Biochemist: The target is the transposon-transfer assisting protein from Blautia producta.

Target sequence: MIVNNVEMLNLMCIFNHSGRKVLAEDISASLPYIDDQDMAELMKQTILLLEEMSEEDFAELVFVPAEEEDEPDWEGLI

Starting antibody Fv, with heavy (HC) and light (LC) chains each numbered sequentially: VH: QVQLQQSGPELVRPGVSVKISCKGSGYTFTDHSIHWVKQSHAESLEWIGVIKPRNGETNYNQKFKDKATMTVDISSSTAYLELARLTSEDSAIYYCARRRGSLRALSYWGQGTLVTVSS VL: DIVMTQTPKFLLVSAGDKVTITCKASQSVHGALTWYQQKPGQSPKLLIYYSSFRYTGVPDRFTGSGYGTDFTFTISTVQAEDLAVYFCQQDFFSPSTFGGGTKVEIK

Backbone model:
């Protein structure tokens, strides 16, 4: 399983990602205290993803947050 | 390039209201939430709240719920902060800011709007 | 609300000194801790996000570390241009909250 959602990757980077189960438990423990509905939904979906992920797939994840570009700026390459 | 351009300084008397603007450019305005931050002095930053331009949805710091009203005008790509019934405690620099992508950090800041409440 | 206790409030240092600033959260904010620099007359500038990641364009002398409640920000060899107020911010719990700031002055 490949994580193709940058929001989920960035969310996982703020939790303890030393192991798949540890990460899922860390997110789950925090969920009851989240007031932000969008963040809570993202957390729930991330927990489901982690529960379905193999340990082999988890081991291949790179926990470096993505600084998404809002727009391409190829004109600045010169 | 992303810019947040705020309205100019305000000098007002106690008891009136003021409305600060923040015009976003260089990006799709409706794709990114606008945060508001109060700086009452050099070592005091306070988060006021956030507004989603697409639907006007807001989340306020409870401390500011009776003081501040956040709105947007999508057609002009402008966010507004209205401060009601001003007192000397409201004298501050007010910033608008937004995140870059999904990072939970404020990457882009307006230049700030100084509000001075004088008696 | 999460209280962010930032220390020290003031540092007077010489160019080339190491600067260390700490933030302590009243409860765990996991890695959702950001460091900002605000130079005189300017808006805050993002330096470090998620406790330890340097934002694009930030020099190597700025580093951050920590997880949970205890966070550290370091300038390894301070330069004259680093004269600023530094703030931490947690953005995990609503309302988002800032530390009280650290003013760094260079002799």
């Amino acid at each position: 399983m490949i994580v193709n959602n940058v929001e989920m990757l960035n969310l996982m980077c703020i939790f303890n990602h030393s192991g798949r189960k540890v990460l899922a438990e860390d997110i789950s423990a925090s969920l009851p205290y989240i007031d932000d509905q969008d963040m809570a939904e993202l957390m729930k979906q991330t927990i489901l993803l982690l529960e379905e992920m193999s340990e082999e797939d988890f081991a291949e994840l790179v926990f470096v947050p993505a600084e998404e570009e809002d727009e391409p700026d190829w004109e600045g390459l010169i | 390039q992303v810019q947040l351009q705020q309205s100019g300084p305000e000098l007002v008397r106690p008891g009136v209201s003021v409305k600060i603007s923040c015009k976003g450019s260089g990006y799709t305005f409706t794709d990114h939430s606008i945060h508001w931050v109060k700086q009452s002095h050099a070592e005091s930053l306070e988060w006021i709240g956030v507004i989603k331009p697409r639907n006007g949805e807001t989340n306020y710091n409870q401390k500011f719920k009776d003081k501040a009203t956040m709105t947007v005008d999508i057609s002009s790509s402008t966010a507004y902060l209205e401060l009601a019934r001003l007192t000397s405690e409201d004298s501050a620099i007010y910033y608008c800011a937004r995140r870059r992508g999904s990072l939970r950090a404020l990457s882009y800041w307006g230049q700030g709007t100084l509000v001075t409440v004088s008696s | 609300d999460i209280v962010m206790t930032q220390t020290p409030k003031f540092l007077l240092v010489s160019a080339g000194d190491k600067v260390t600033i700490t933030c302590k959260a009243s409860q765990s904010v996991h890695g959702a801790l950001t460091w900002y620099q605000q130079k005189p007359g300017q808006s805050p500038k993002l330096l470090i996000y998620y406790s330890s990641f340097r934002y694009t364009g930030v020099p190597d002398r700025f580093t951050g570390s920590g997880y949970g409640t205890d966070f550290t920000f370091t300038i390894s060899t301070v330069q004259a241009e680093d004269l600023a107020v530094y703030f931490c911010q947690q953005d995990f719990f609503s309302p988002s909250t800032f530390g009280g700031g650290t003013k760094v002055e260079i002799k």

Structural biologist: Every structure and binding effect we discuss is computed rather than measured.

Biochemist: Is the HC L103→E/LC F53→L variant predicted to bind the target more strongly?

Structural biologist: No, it appears to bind far more weakly. In the parent, HC L103 in CDR-H3 rests against target E67, and LC F53 in CDR-L2 covers target V64 and P65. The variant has no reliable placement, so its contacts are unknown. Glutamate might repel E67, and leucine might cover less surface.

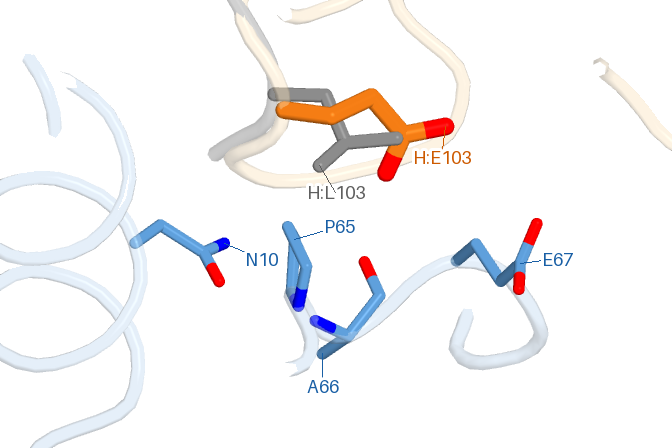
HC L103→E near target N10, P65, A66 and E67, with the old side chain gray, the new one orange and target residues blue. The close-ups each come from a single predicted structure, whose polar contacts are dashed; the text counts only contacts that most of the models share.

Biochemist: How would HC T28→R/LC Y50→V change the interaction?

Structural biologist: It would strengthen it, by prediction, so this becomes the parent. HC T28 in CDR-H1 has no stable contact, whereas arginine lies against target E71 and the two backbones hydrogen-bond. In CDR-L2, valine keeps the tyrosine's contacts with target C13 and P65 but gives up N10 and I14. Positive charge plausibly suits the acidic loop around E71, though either mutation could supply the gain.

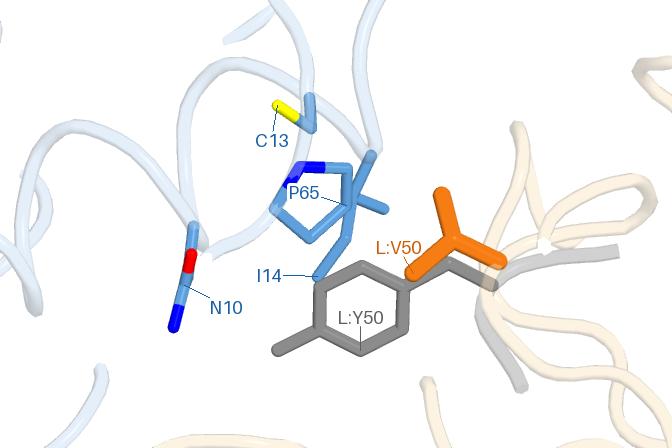
LC Y50→V beside target N10, C13, I14 and P65.

Biochemist: Is HC S102→R/LC F92→W a neutral change for binding?

Structural biologist: No, it's predicted to be very detrimental. In CDR-H3, arginine forms a salt bridge with target E7 and reaches the P72 backbone, but loses the serine's hydrogen bonds to N10 and E68. In CDR-L3, tryptophan keeps target I14, F15 and I34 while trading S30 and M39 for M43. Either larger side chain may fit poorly.

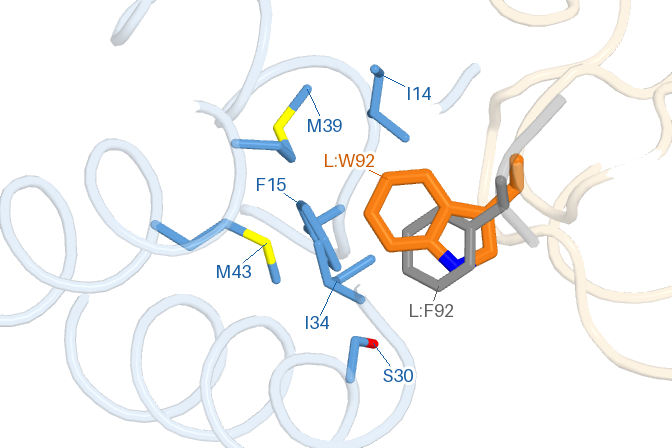
LC F92→W among target I14, F15, S30, I34, M39 and M43.

Biochemist: True or false: with HC H32→Y/HC L103→V, the antibody no longer binds as well as the parent.

Structural biologist: True, it's expected to bind less well. HC H32 in CDR-H1 hydrogen-bonds to target D70, while tyrosine only grazes D70 and E71. Valine still meets target E67, but HC R100 loses its salt bridge with E69. The missing polar contacts or the shorter side chain at HC 103 could be responsible.

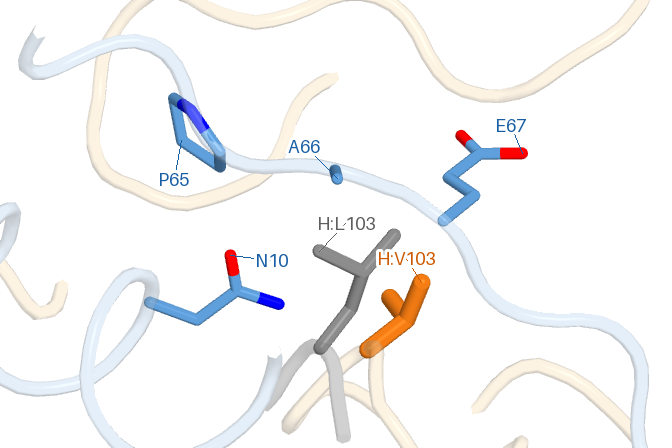
HC L103→V near target N10, P65, A66 and E67.

Biochemist: Is binding worse or better with HC S102→I/HC L103→Q?

Structural biologist: Much worse, in the prediction. Isoleucine sits against target V6, E7 and N10, but its side chain cannot make the serine's hydrogen bonds. Glutamine stays on target E67. HC R100 loses both salt bridges, to E67 and E69, and new backbone hydrogen bonds from HC D31 to target D73 and HC G101 to target D70 apparently don't compensate.

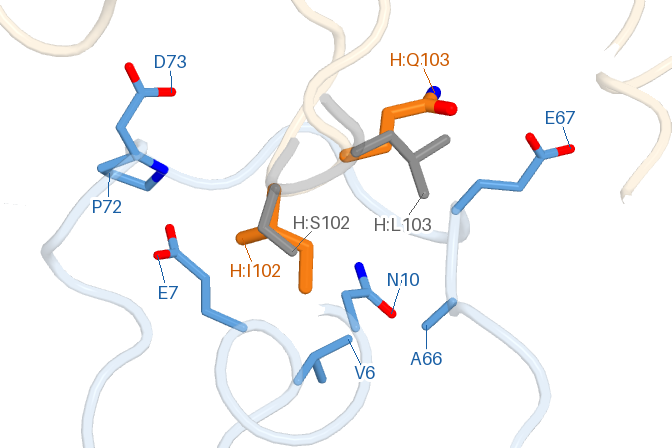
HC S102→I/HC L103→Q with target V6, E7, N10 and E67.

Biochemist: Is HC S102→D/HC R104→Y predicted to bind more strongly?

Structural biologist: No, it appears comparable, so the parent stays. Aspartate touches target E7 and N10, but gives up hydrogen bonds and brings negative charge near E68. Tyrosine at HC 104, also in CDR-H3, keeps the arginine's contacts with target I14 and M39 and adds L11. An aromatic ring should suit that hydrophobic patch, so a gain may be offsetting a loss.

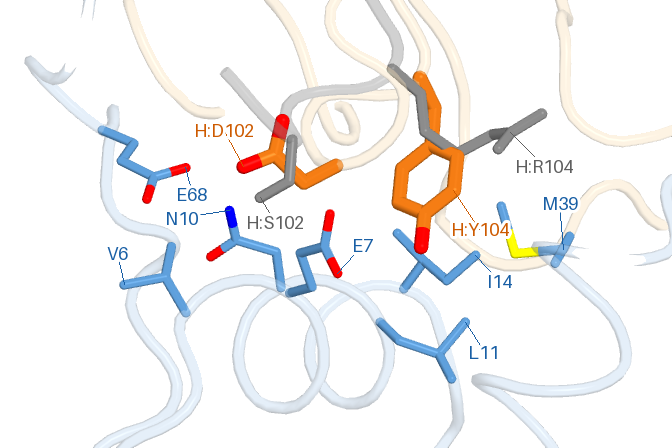
HC S102→D/HC R104→Y with target E7, N10, L11, I14, M39 and E68.

Biochemist: What would HC Y27→R/HC R98→S do to the interaction?

Structural biologist: It likely wouldn't change its predicted strength. HC Y27 in CDR-H1 only brushes target D70, E71 and D73, while HC R98 in CDR-H3 forms a salt bridge with D70. Neither replacement holds a contact. The antibody shifts, HC R100 lets go of target E67 and E69, and HC K52 gains a salt bridge with D36. The lost bridges seem replaceable.

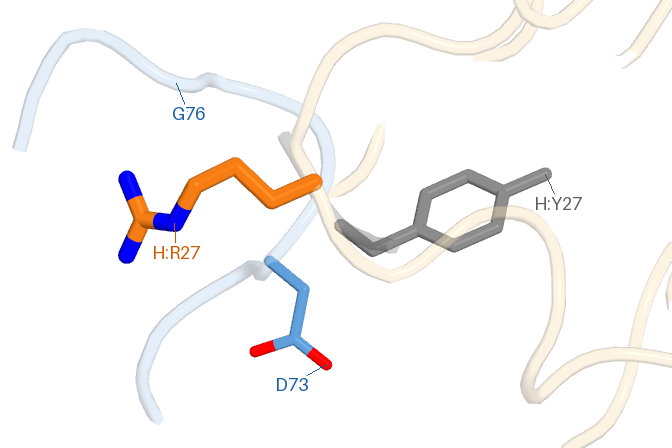
HC Y27→R near target D73 and G76, with the old binder laid onto the new pose.

Biochemist: Is HC K52→N/LC G31→S neutral?

Structural biologist: Yes, neutral as modelled. Asparagine in CDR-H2 gives up the lysine's salt bridge with target D38. Serine in CDR-L1 preserves the glycine's backbone hydrogen bond to target I14 and adds packing there. Either both effects are small or they cancel.

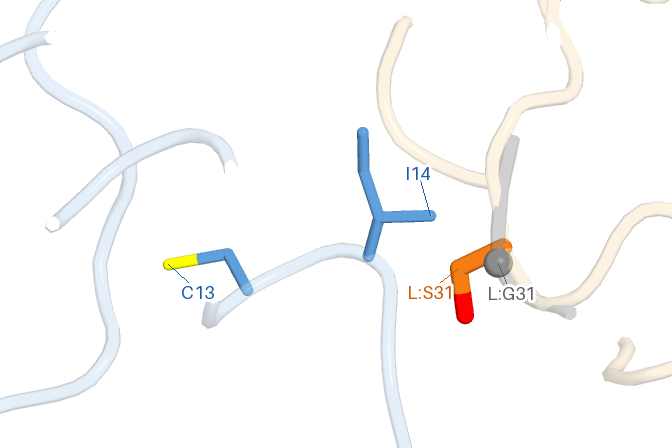
LC G31→S beside target C13 and I14.

Biochemist: True or false: HC G101→Y/LC A32→F binds less well than the parent.

Structural biologist: True, and the predicted drop is large. HC 101 in CDR-H3 only skims the target's acidic residues as either glycine or tyrosine. LC A32 in CDR-L1 hardly reaches target I14, whereas phenylalanine presses against I14, F15 and M39. However, LC F92 loses I14, and HC R100 loses its E67 packing and E69 bridge. The new ring may crowd out its neighbour, or CDR-H3 may need glycine's flexibility.

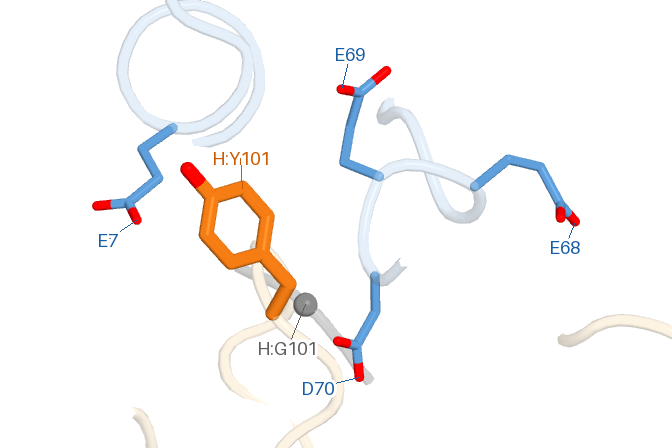
HC G101→Y near target E7, E68, E69 and D70.

Biochemist: Is binding worse or better with HC D31→K/HC R100→L?

Structural biologist: Better, by prediction, and both mutations carry forward. In CDR-H1, lysine replaces an acid near target E71, touching D70, E71 and D73 only lightly. In CDR-H3, leucine keeps the arginine's packing on target E67 but loses the E67 and E69 salt bridges and a hydrogen bond to the E68 backbone. HC L103 gains contact with target N10. The charge reversal or better packing may help, and those bridges look dispensable.

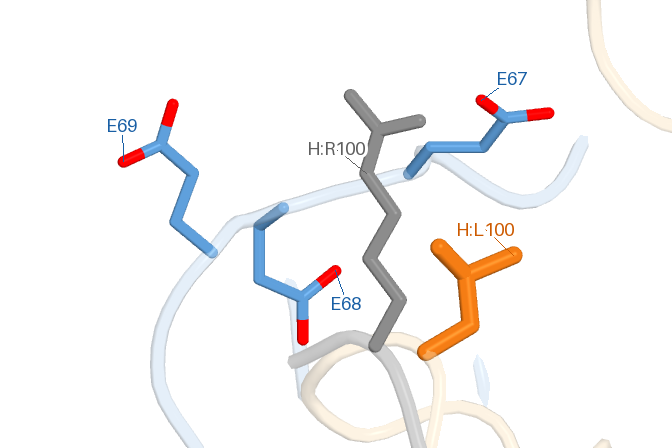
HC R100→L beside target E67, E68 and E69.

Biochemist: Is HC R98→K/LC Y49→W predicted to bind more strongly?

Structural biologist: No, it appears to bind more weakly. HC R98 has no stable contact in this parent, and neither does lysine. The framework residue LC Y49 lies against target P65 and E67 and hydrogen-bonds to E67. Tryptophan adds A66 but loses that bond, which may be the cost. HC H32 also comes away from target D70.

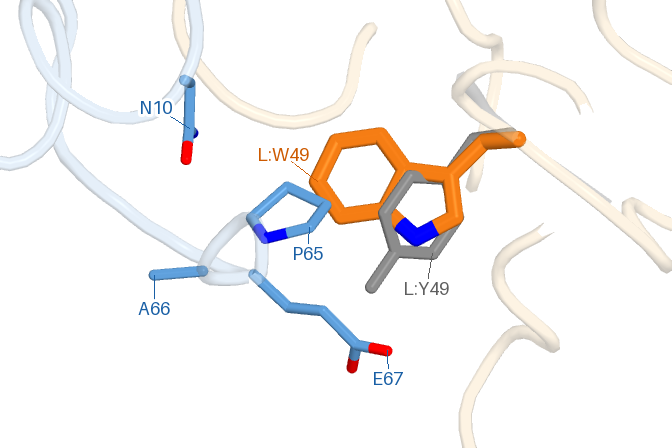
LC Y49→W with target N10, P65, A66 and E67.

Biochemist: How would HC E57→M/HC L103→S affect the interaction?

Structural biologist: It would weaken it greatly, the prediction says. Methionine in CDR-H2 reaches target I78, where glutamate has no lasting contact. But HC L103 lies against target N10 and E67, and serine merely brushes N10. Losing that packing is a plausible cause, although the mutations aren't separated.

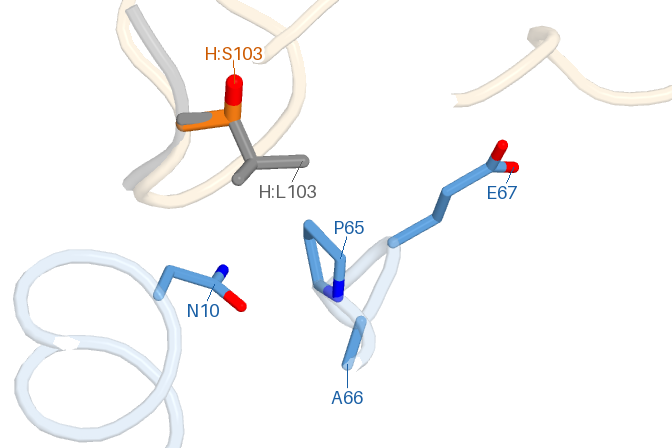
HC L103→S near target N10, P65, A66 and E67.

Biochemist: Is HC R98→K/LC Y55→R a neutral change?

Structural biologist: Yes, it's predicted to be neutral. Lysine just grazes target E69. In CDR-L2, the tyrosine's packing on target E67 dwindles to a light touch with arginine, and no salt bridge forms despite the opposite charges. Since HC R98→K is tolerated here, LC Y49→W looks the likelier cause of the earlier loss.

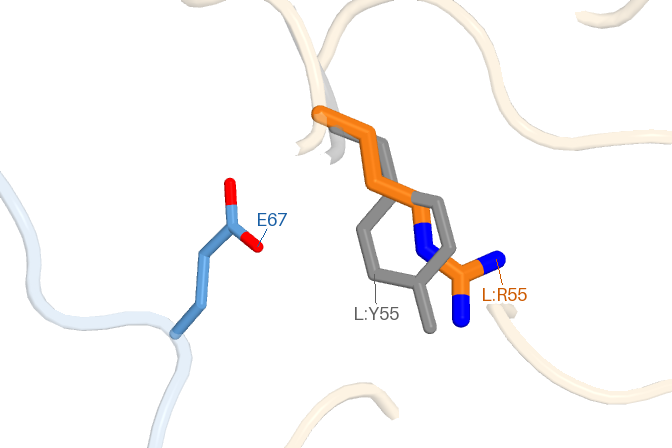
LC Y55→R beside target E67.

Biochemist: True or false: with HC R99→S, the antibody no longer matches the parent.

Structural biologist: False; it's expected to bind just as well. Neither residue at this CDR-H3 position holds on to the target. HC K52 picks up the salt bridge with target D36, with no evident benefit.

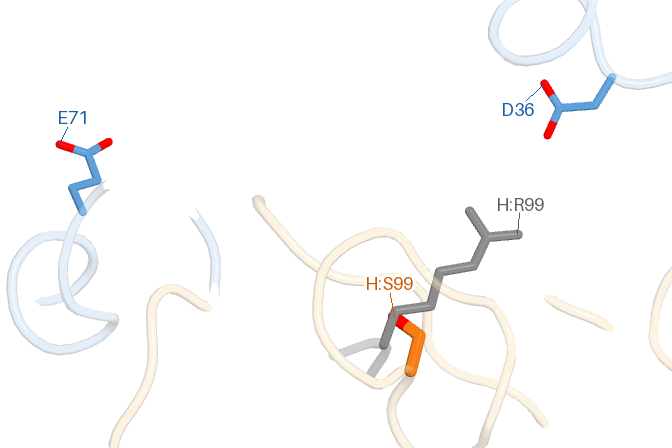
HC R99→S with target D36 and E71.

Biochemist: Is binding worse or better with LC P95→R?

Structural biologist: Better, as computed, so this is the new parent. Neither residue at this CDR-L3 position makes a stable contact, so the effect seems indirect. LC S94 gains a hydrogen bond to target D35, LC A32 settles against I14, and HC K52 bridges to D36, while HC H32 leaves D70. Those gains also occur in variants that don't improve, so they aren't a full explanation. Removing proline may relax the loop, or the charge may suit this acidic target.

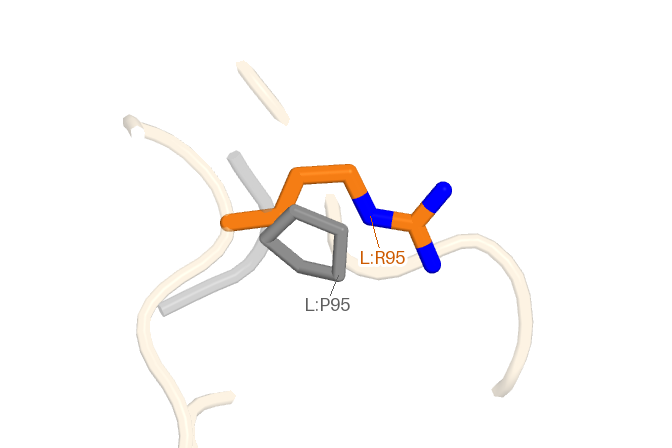
LC P95→R, with no target residue close enough to draw.

Biochemist: Is HC R28→T/LC H30→Y predicted to bind more strongly?

Structural biologist: No, it appears comparable. HC R28 forms a salt bridge with target E71 in this parent, while threonine only skims D70. In CDR-L1, tyrosine keeps the histidine's packing on target I14 and F15 and its hydrogen bond to S30, but touches D26 without bonding to it. LC Y67 loses its D26 hydrogen bond too. Unless the tyrosine compensates, HC R28 contributes little here.

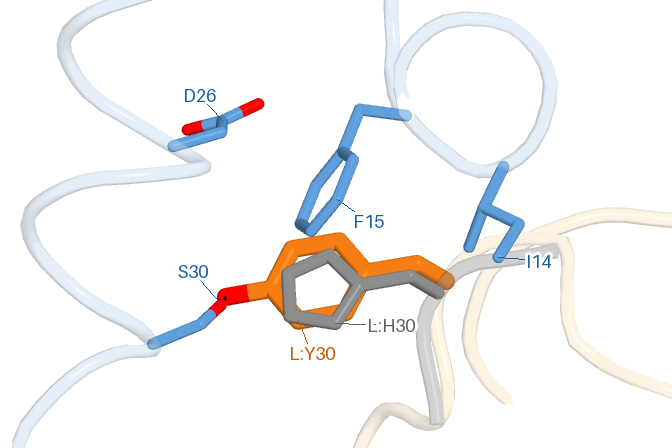
LC H30→Y with target I14, F15, D26 and S30.

Biochemist: Which design is best overall?

Structural biologist: The one carrying HC T28→R/HC D31→K/HC R100→L/LC Y50→V/LC P95→R. It is predicted to bind far better than the start, with a confidently modelled interface.

Final sequence: VH: QVQLQQSGPELVRPGVSVKISCKGSGYRFTKHSIHWVKQSHAESLEWIGVIKPRNGETNYNQKFKDKATMTVDISSSTAYLELARLTSEDSAIYYCARRLGSLRALSYWGQGTLVTVSS VL: DIVMTQTPKFLLVSAGDKVTITCKASQSVHGALTWYQQKPGQSPKLLIYVSSFRYTGVPDRFTGSGYGTDFTFTISTVQAEDLAVYFCQQDFFSRSTFGGGTKVEIK

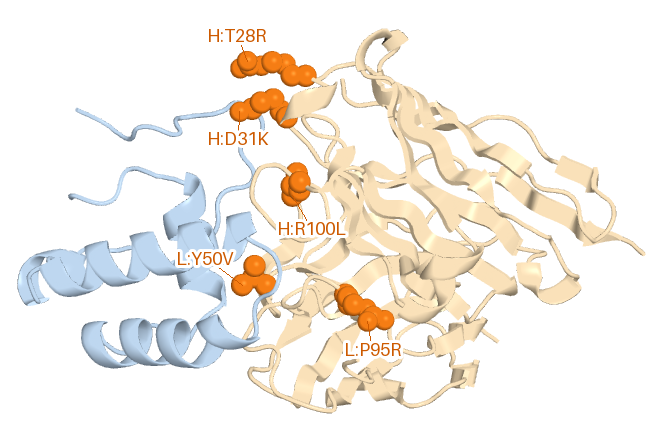
The final complex, with the target pale blue, the binder pale orange and side chains that differ from the start as orange spheres.

Biochemist: What does this target want from a binder?

Structural biologist: The predictions favor close packing on two surfaces. Around target I14, F15, I34 and M39, they favor LC F92, LC H30 and HC R104 or perhaps tyrosine, with small residues at LC 31 and 32. Along target V64 to E67, they favor aromatics at LC 49 and 53, valine at LC 50 and leucines at HC 100 and 103. Hydrogen bonds complete the fit: LC Y49 and T56 to target E67, LC Y67 to N16 and D26, and HC S102 to N10.

Positive charge at HC 28, HC 31 and LC 95 accompanies the predicted gains, though only LC 95 is isolated, and individual salt bridges often seem expendable. The predictions argue against replacing HC L103, or adding bulk at HC 101 and 102 or LC 32, 49 and 92. Each of those warnings rests on paired mutations, so none pins the loss on one residue.